# Side-chain replacements in a nanobody against a lasso peptide B2 protein

The target was the lasso peptide biosynthesis B2 protein from Actinomycetes.

Target sequence: MALDTPAVPQPIGRLDRLLAPPCLTVATWLLRLRFRHVLAIAQWAKRRCPQQASAAQATGVNAAIRLAGRYRPHRVACMEVSLATVLLAATQRRSVDWCIGARLMPYAAHAWIEVDGIVVGEPDTRDRPYHVLRRA

Starting nanobody, numbered sequentially along the chain: QVQLQESGGGLVQAGGSLRLSCAASGSIEDMLVVGWYRQAPGKQRELVAHSFMNGRLSYADSVKGRFTISRDNAKNTVYLQMNSLKPEDTAVYYCNALPMGYHEDESLYWGQGTQVTVSS

This is the structural model for those sequences.
């Protein structure tokens, strides 16, 4: 019987750390556009990626974005974080799924990342699941 | 901030119709959910209808088949067509919108309300 070694999260890569701040800035500026244009840009970036990221790669990219967000003078919202993760993964020619959804009781909107249907970098929301309204 | 303004309320006899409008100062196309709620005197505000960004519609059981929610994205306006009105529909009607990026610790966009009174 093989011993199961717990998966150790990979440290945030140096390139991810370097590129996360500009990706977050680009995402912030893109979100000033109408959503249909932002969605088209995200879909365009995804089409240029030959492979989907692994869960580990997506987790690392998302963590780099969240770290860069802590250095911002204002609160960085889920739309900025999730879109920036799409962009940063795309700089490495890896796609992630960008999900945007809503919950009605109570009202909440959320944007997040999935790979192969697996939610990445989110707290457990099984008690109050979001309904997906857009997927890119 | 998006502002919402309801209109189209008034007095109508039972069996009649009204069309409510909710004009938004910003784009409703970018709203995940737009909806109508109502509040009768002494009662809690209750759901009437939602229109989701993906085109799905949802109605309270008490209004199914009589009320229709719709959007006009070009006019940034949400409508509530109310047919076969009953005295029980008497309330102040409010529209609301859930923007992208809304977090539960933020305020929803609500309108000021429009009075609908249905007489016997």
């Amino acid at each position: 019987m093989a011993l199961d070694t717990p998966a150790v999260p990979q440290p945030i890569g140096r390139l991810d750390r370097l590129l996360a701040p500009p990706c977050l800035t680009v995402a912030t500026w893109l979100l000033r556009l109408r959503f249909r244009h932002v969605l088209a840009i995200a879909q365009w970036a995804k089409r240029r990626c030959p492979q989907q990221a692994s869960a580990a790669q997506a987790t690392g990219v998302n963590a780099a974005i969240r770290l860069a967000g802590r250095y911002r003078p204002h609160r960085v919202a889920c739309m900025e974080v999730s879109l920036a993760t799409v962009l940063l993964a795309a700089t490495q020619r890896r796609s992630v799924d960008w999900c945007i959804g809503a919950r009605l009781m109570p009202y909440a909107a959320h944007a997040w990342i999935e790979v192969d249907g697996i939610v990445v970098g989110e707290p457990d929301t099984r008690d109050r699941p979001y309904h997906v309204l857009r997927r890119a | 901030q998006v502002q919402l303004q309801e209109s189209g309320g008034g007095l109508v006899q039972a069996g009649g119709s009204l069309r409510l409008s909710c004009a938004a100062s910003g784009s409703i196309e970018d709203m995940l959910v737009v909806g109508w709620y109502r509040q009768a005197p002494g009662k809690q505000r209750e759901l009437v209808a939602h229109s989701f960004m993906n085109g799905r519609l949802s109605y309270a059981d008490s209004v199914k088949g009589r009320f229709t929610i719709s959007r006009d994205n070009a006019k940034n306006t949400v409508y509530l067509q109310m047919n076969s009105l009953k005295p029980e529909d008497t309330a102040v009607y409010y529209c609301n919108a859930l923007p992208m990026g809304y977090h539960e610790d933020e305020s929803l966009y609500w309108g000021q309300g429009t009075q609908v009174t249905v007489s016997s």

All structures and binding effects below were computed, not measured.

## Round 1: S27D

The binder's S27, in CDR1, hydrogen-bonded to and rested against target R34. After S27D, the predicted affinity was about the same. The aspartate formed a salt bridge with R34, while binder M53 lost a backbone hydrogen bond to target R134. Binder E29 and D30 already paired with R34, so a third acid may have added little. S27 stayed.

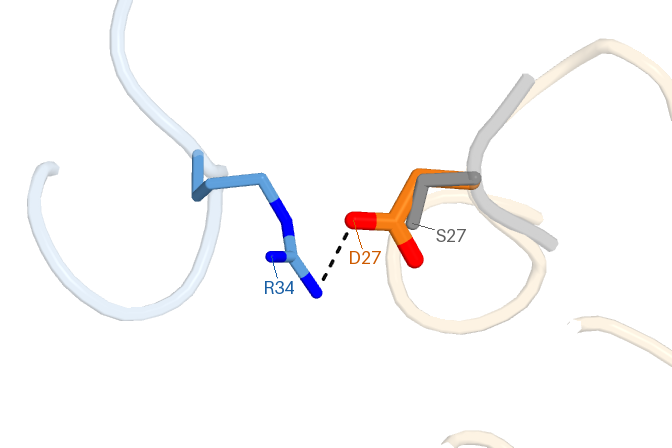
S27D beside target R34, with the old side chain gray, the new one orange and target residues blue. Only one of the repeated predictions is pictured each time, with dashes for its possible hydrogen bonds; the text counts only contacts that most of the models share.

## Round 2: E104R

In CDR3, binder E104 made salt bridges with target R103 and R128. With E104R, engagement with the target was predicted to be enhanced, and this variant became the running best. The arginine found no steady partner, and binder S27, D30 and Y102 each lost a contact. Those losses do not explain the gain, though the charge reversal may have favored a somewhat different pose.

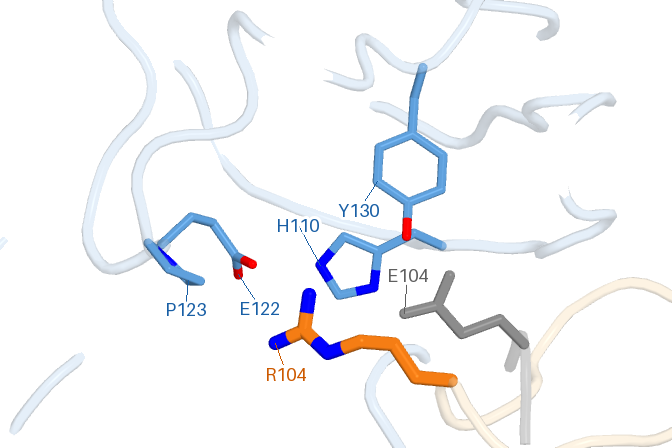
E104R with target H110, E122, P123 and Y130, the old binder overlaid on the new pose.

## Round 3: F52N

Binder F52, in CDR2, lay against target L104 and L133. After F52N, the binder was expected to hold on far more loosely than the running best. No reliable pose emerged. A small polar amide was probably a poor substitute for a broad ring covering two leucines, and F52 was kept.

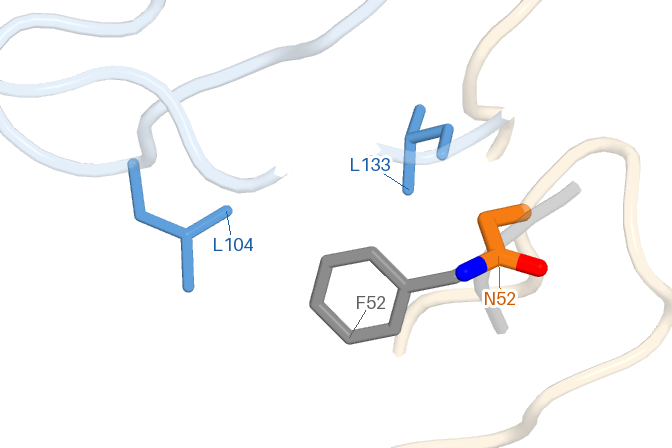
F52N with target L104 and L133.

## Round 4: G101F

Binder G101, in CDR3, only grazed target A77 and M79. The G101F complex was modelled to be about as tight as the running best. The new ring settled against target M79 and A109, so there was apparently room for bulk but no net reward for it. The glycine remained.

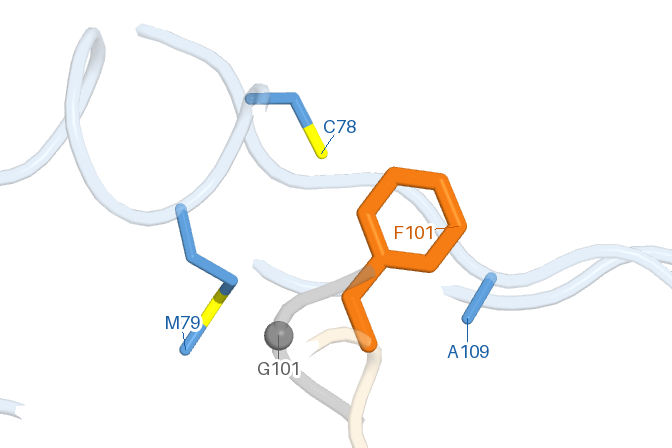
G101F with target C78, M79 and A109.

## Round 5: L32M

Binder L32, in CDR1, nestled against target A102, A109 and L133. Relative to the running best, L32M made a poorer predicted binder and was dropped. Methionine kept those partners and also reached target I100 and G101, while binder Y102 gained contact with target M79. Despite the added contacts, a longer, more flexible chain may have fitted less well than compact leucine.

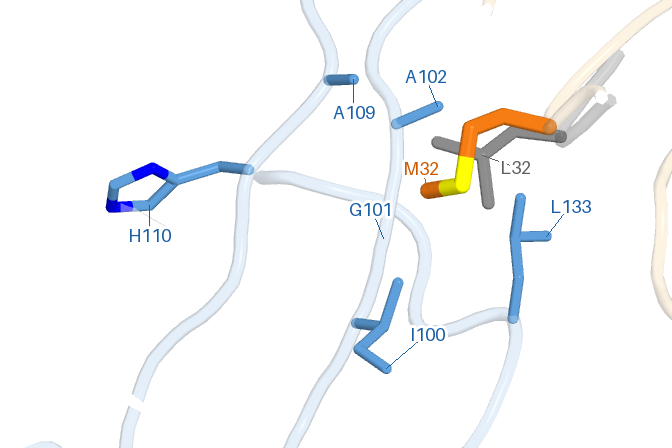
L32M with target I100, G101, A102, A109, H110 and L133.

## Round 6: M100L

Binder M100, in CDR3, leaned on target F35. After M100L, the predicted affinity was higher, and the replacement joined E104R in the running best. Leucine touched the same phenylalanine, and binder R104 now sat near target R75, a like-charge pairing unlikely to help. The contacts gave no clear explanation, but leucine may have covered F35 with less flexibility to lose on binding.

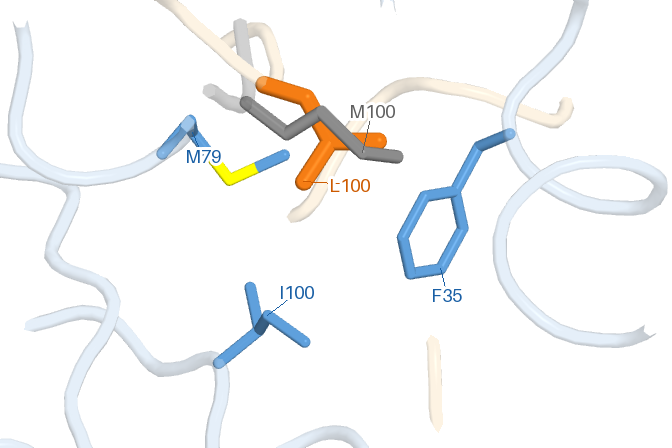
M100L with target F35, M79 and I100.

## Round 7: D30S

Binder D30, in CDR1, formed a salt bridge with target R34. With D30S, predicted engagement was impaired, so D30 stayed. Serine made no lasting contact, and binder S27 lost its hydrogen bond to R34. Binder L100 picked up target M79, but that seemingly could not offset the weaker hold on the arginine.

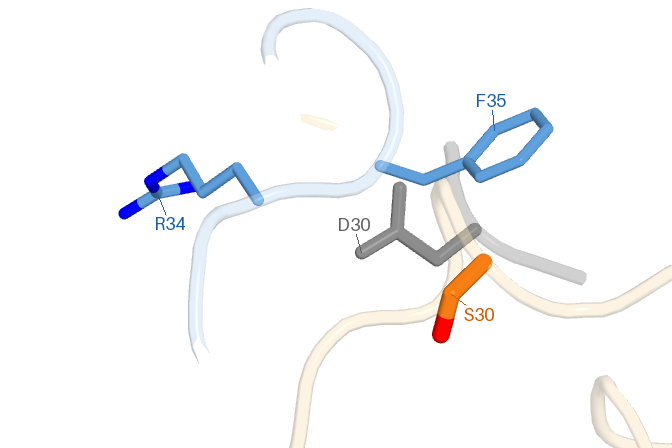
D30S with target R34 and F35.

## Round 8: E106G

Binder E106, in CDR3, had no consistent target partner. After E106G, the binder was expected to hold on about as tightly as the running best. Glycine just brushed target A109, and binder L100 gained contact with target M79. The glutamate probably contributed little, but removing it offered no advantage and the replacement was not kept.

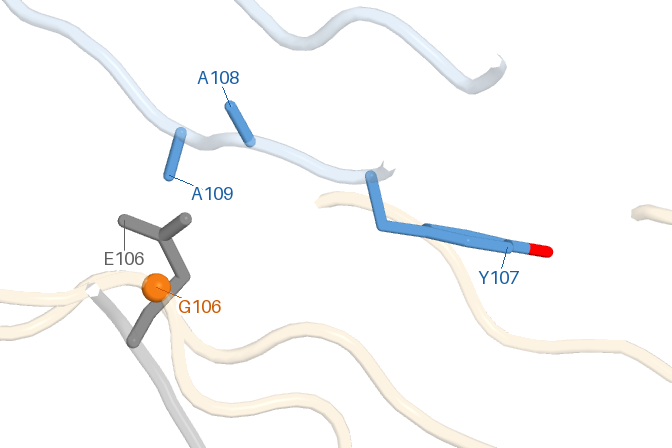
E106G with target Y107, A108 and A109.

## Round 9: M53L

Binder M53, in CDR2, touched both target F35 and R134. The M53L complex was predicted to be far weaker than the running best and was discarded. Leucine kept only R134. Elsewhere, target Y107 lost its hydrogen bond with binder Y37 and gained contact with binder V33. Methionine's reach was probably needed to span both partners, so the swap favored at binder position 100 did not transfer here.

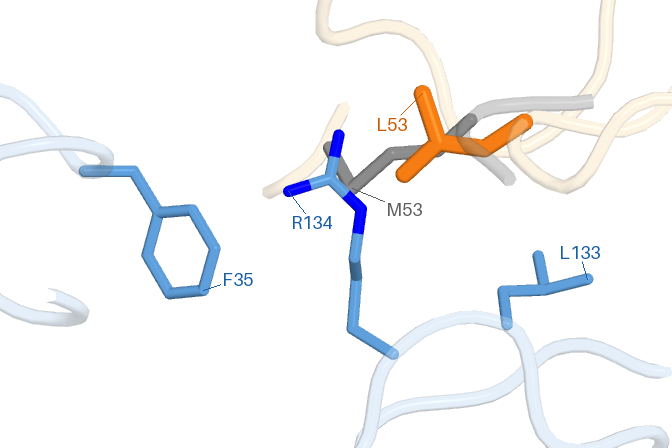
M53L with target F35, L133 and R134.

## Round 10: P99A

Binder P99, in CDR3, made only glancing contact with target A109. Relative to the running best, P99A gave a roughly equivalent predicted binder. Alanine touched A109 just as lightly, suggesting that the loop did not depend on proline's rigidity. P99 was retained.

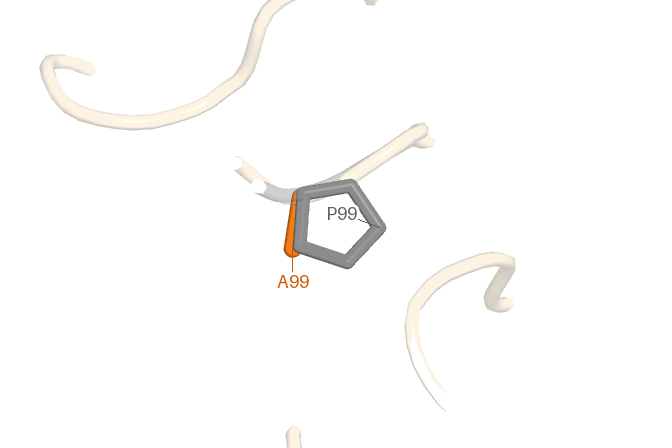
P99A, with no target residue close enough to draw.

## Round 11: F52M

Binder F52 still covered target L104 and L133. After F52M, the predicted affinity was far lower, and F52 again stayed. Methionine held only L133, while binder V33 lost target L104 and binder L98 lost target A109. Together with F52N, this suggested that being hydrophobic was not enough: the ring's breadth and shape probably supported the surrounding packing too.

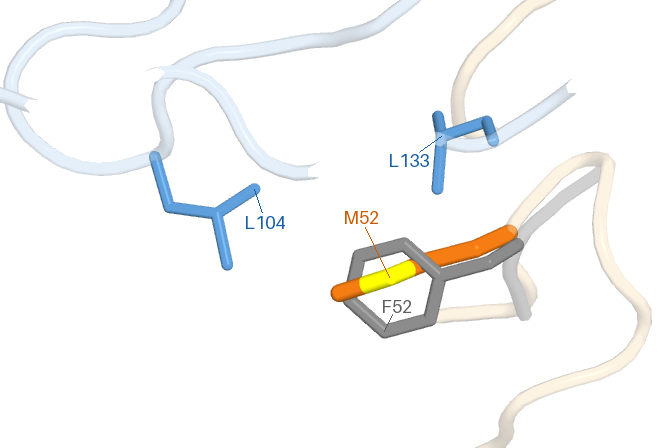
F52M with target L104 and L133.

## Round 12: R104E

Binder R104 lay near the similarly charged target R75. With R104E, which restored the starting residue, engagement was predicted to be impaired. The glutamate only skimmed target Y107 and A108 without regaining its original salt bridges, and binder Y102 lost target L31. This agreed with round 2, although the contacts still left the preference for arginine largely unexplained. R104 was kept.

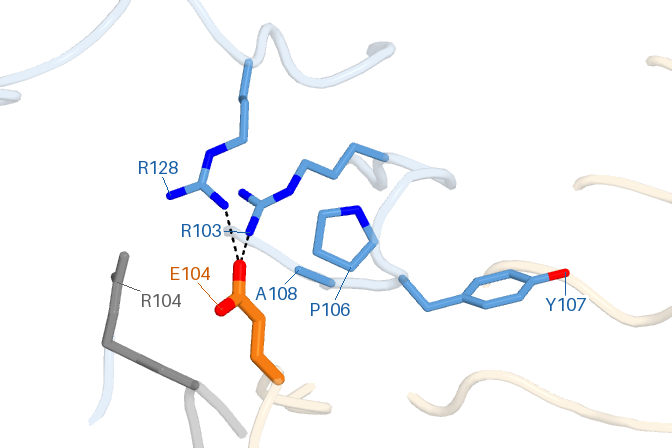
R104E with target R103, P106, Y107, A108 and R128, the old binder overlaid on the new pose.

## Round 13: L32Y

Binder L32 still sat against target A102, A109 and L133. After L32Y, the binder was expected to hold on far more loosely than the running best, so leucine stayed. The pose could not be determined with confidence. Considered alongside L32M, this pointed to a snug nonpolar site that disfavored extra length and had even less room for a bulky ring with a hydroxyl.

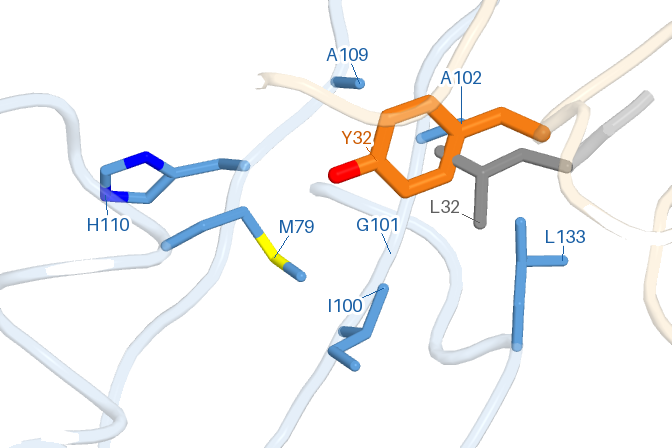
L32Y with target M79, I100, G101, A102, A109, H110 and L133.

## Round 14: S27T

Binder S27 hydrogen-bonded to target R34. The S27T complex was modelled to be about as tight as the running best. Threonine rested against R34 without the hydrogen bond. As with aspartate, the exact way this position met the arginine seemed to matter little, and serine remained.

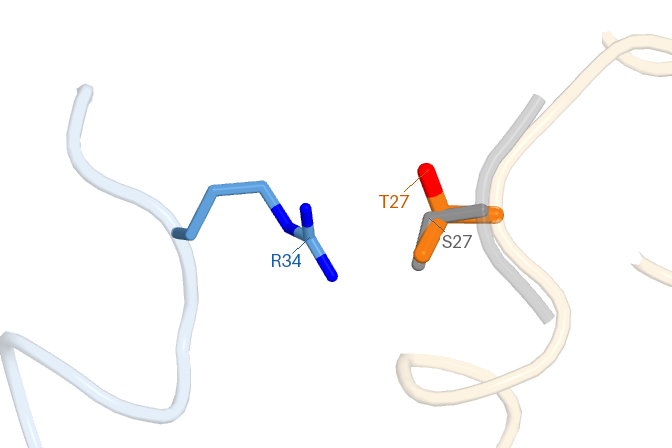
S27T with target R34.

## Round 15: N96G

Binder N96, at the base of CDR3, lightly touched target Y107. Relative to the running best, N96G made a far poorer predicted binder and was not kept. Glycine had no steady target contact, while binder V33 and H50 gained packing with Y107. The contacts alone did not account for so large a loss. Asparagine may have braced the loop, which glycine would leave more mobile.

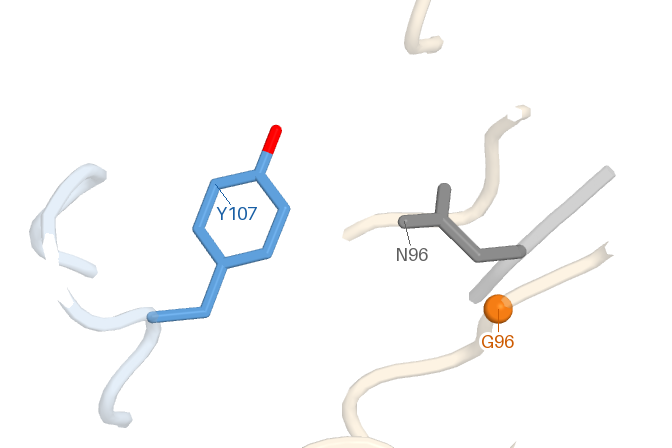
N96G with target Y107.

## The overall best design

The best design came from round 6 and carried E104R and M100L. It was predicted to bind far better than the starting nanobody, with moderate confidence in the modelled interface.

Final sequence: QVQLQESGGGLVQAGGSLRLSCAASGSIEDMLVVGWYRQAPGKQRELVAHSFMNGRLSYADSVKGRFTISRDNAKNTVYLQMNSLKPEDTAVYYCNALPLGYHRDESLYWGQGTQVTVSS

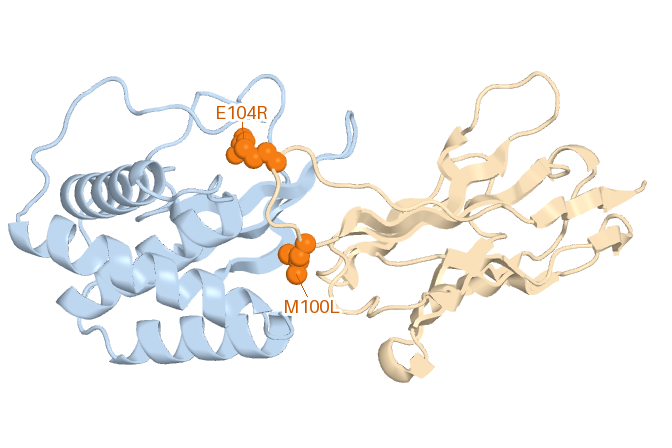
The whole final complex, with the target pale blue, the binder pale orange and the side chains changed from the start as orange spheres.

## What this target wants from a binder

The predictions favored a hydrophobic core with closely matched shapes. On the binder, that meant a broad ring at F52 for target L104 and L133, and compact L32 for target A102, A109 and L133. Target F35 was best served by long M53 together with branched L100.

Around that core, the models favored an acid at binder D30 for target R34, asparagine at binder 96 and, for unclear reasons, arginine over glutamate at binder 104. Binder E29 paired with target R34 and R36, while binder Y37, H50, L98 and L108 surrounded target Y107, but none of these was varied. Binder positions 27, 99, 101 and 106 tolerated the replacements tried without predicted benefit.

The predictions argued against enlarging L32, removing the ring of F52, shortening M53, neutralizing D30 or putting glycine at 96. Extra contacts or salt bridges alone were no guarantee of tighter predicted binding.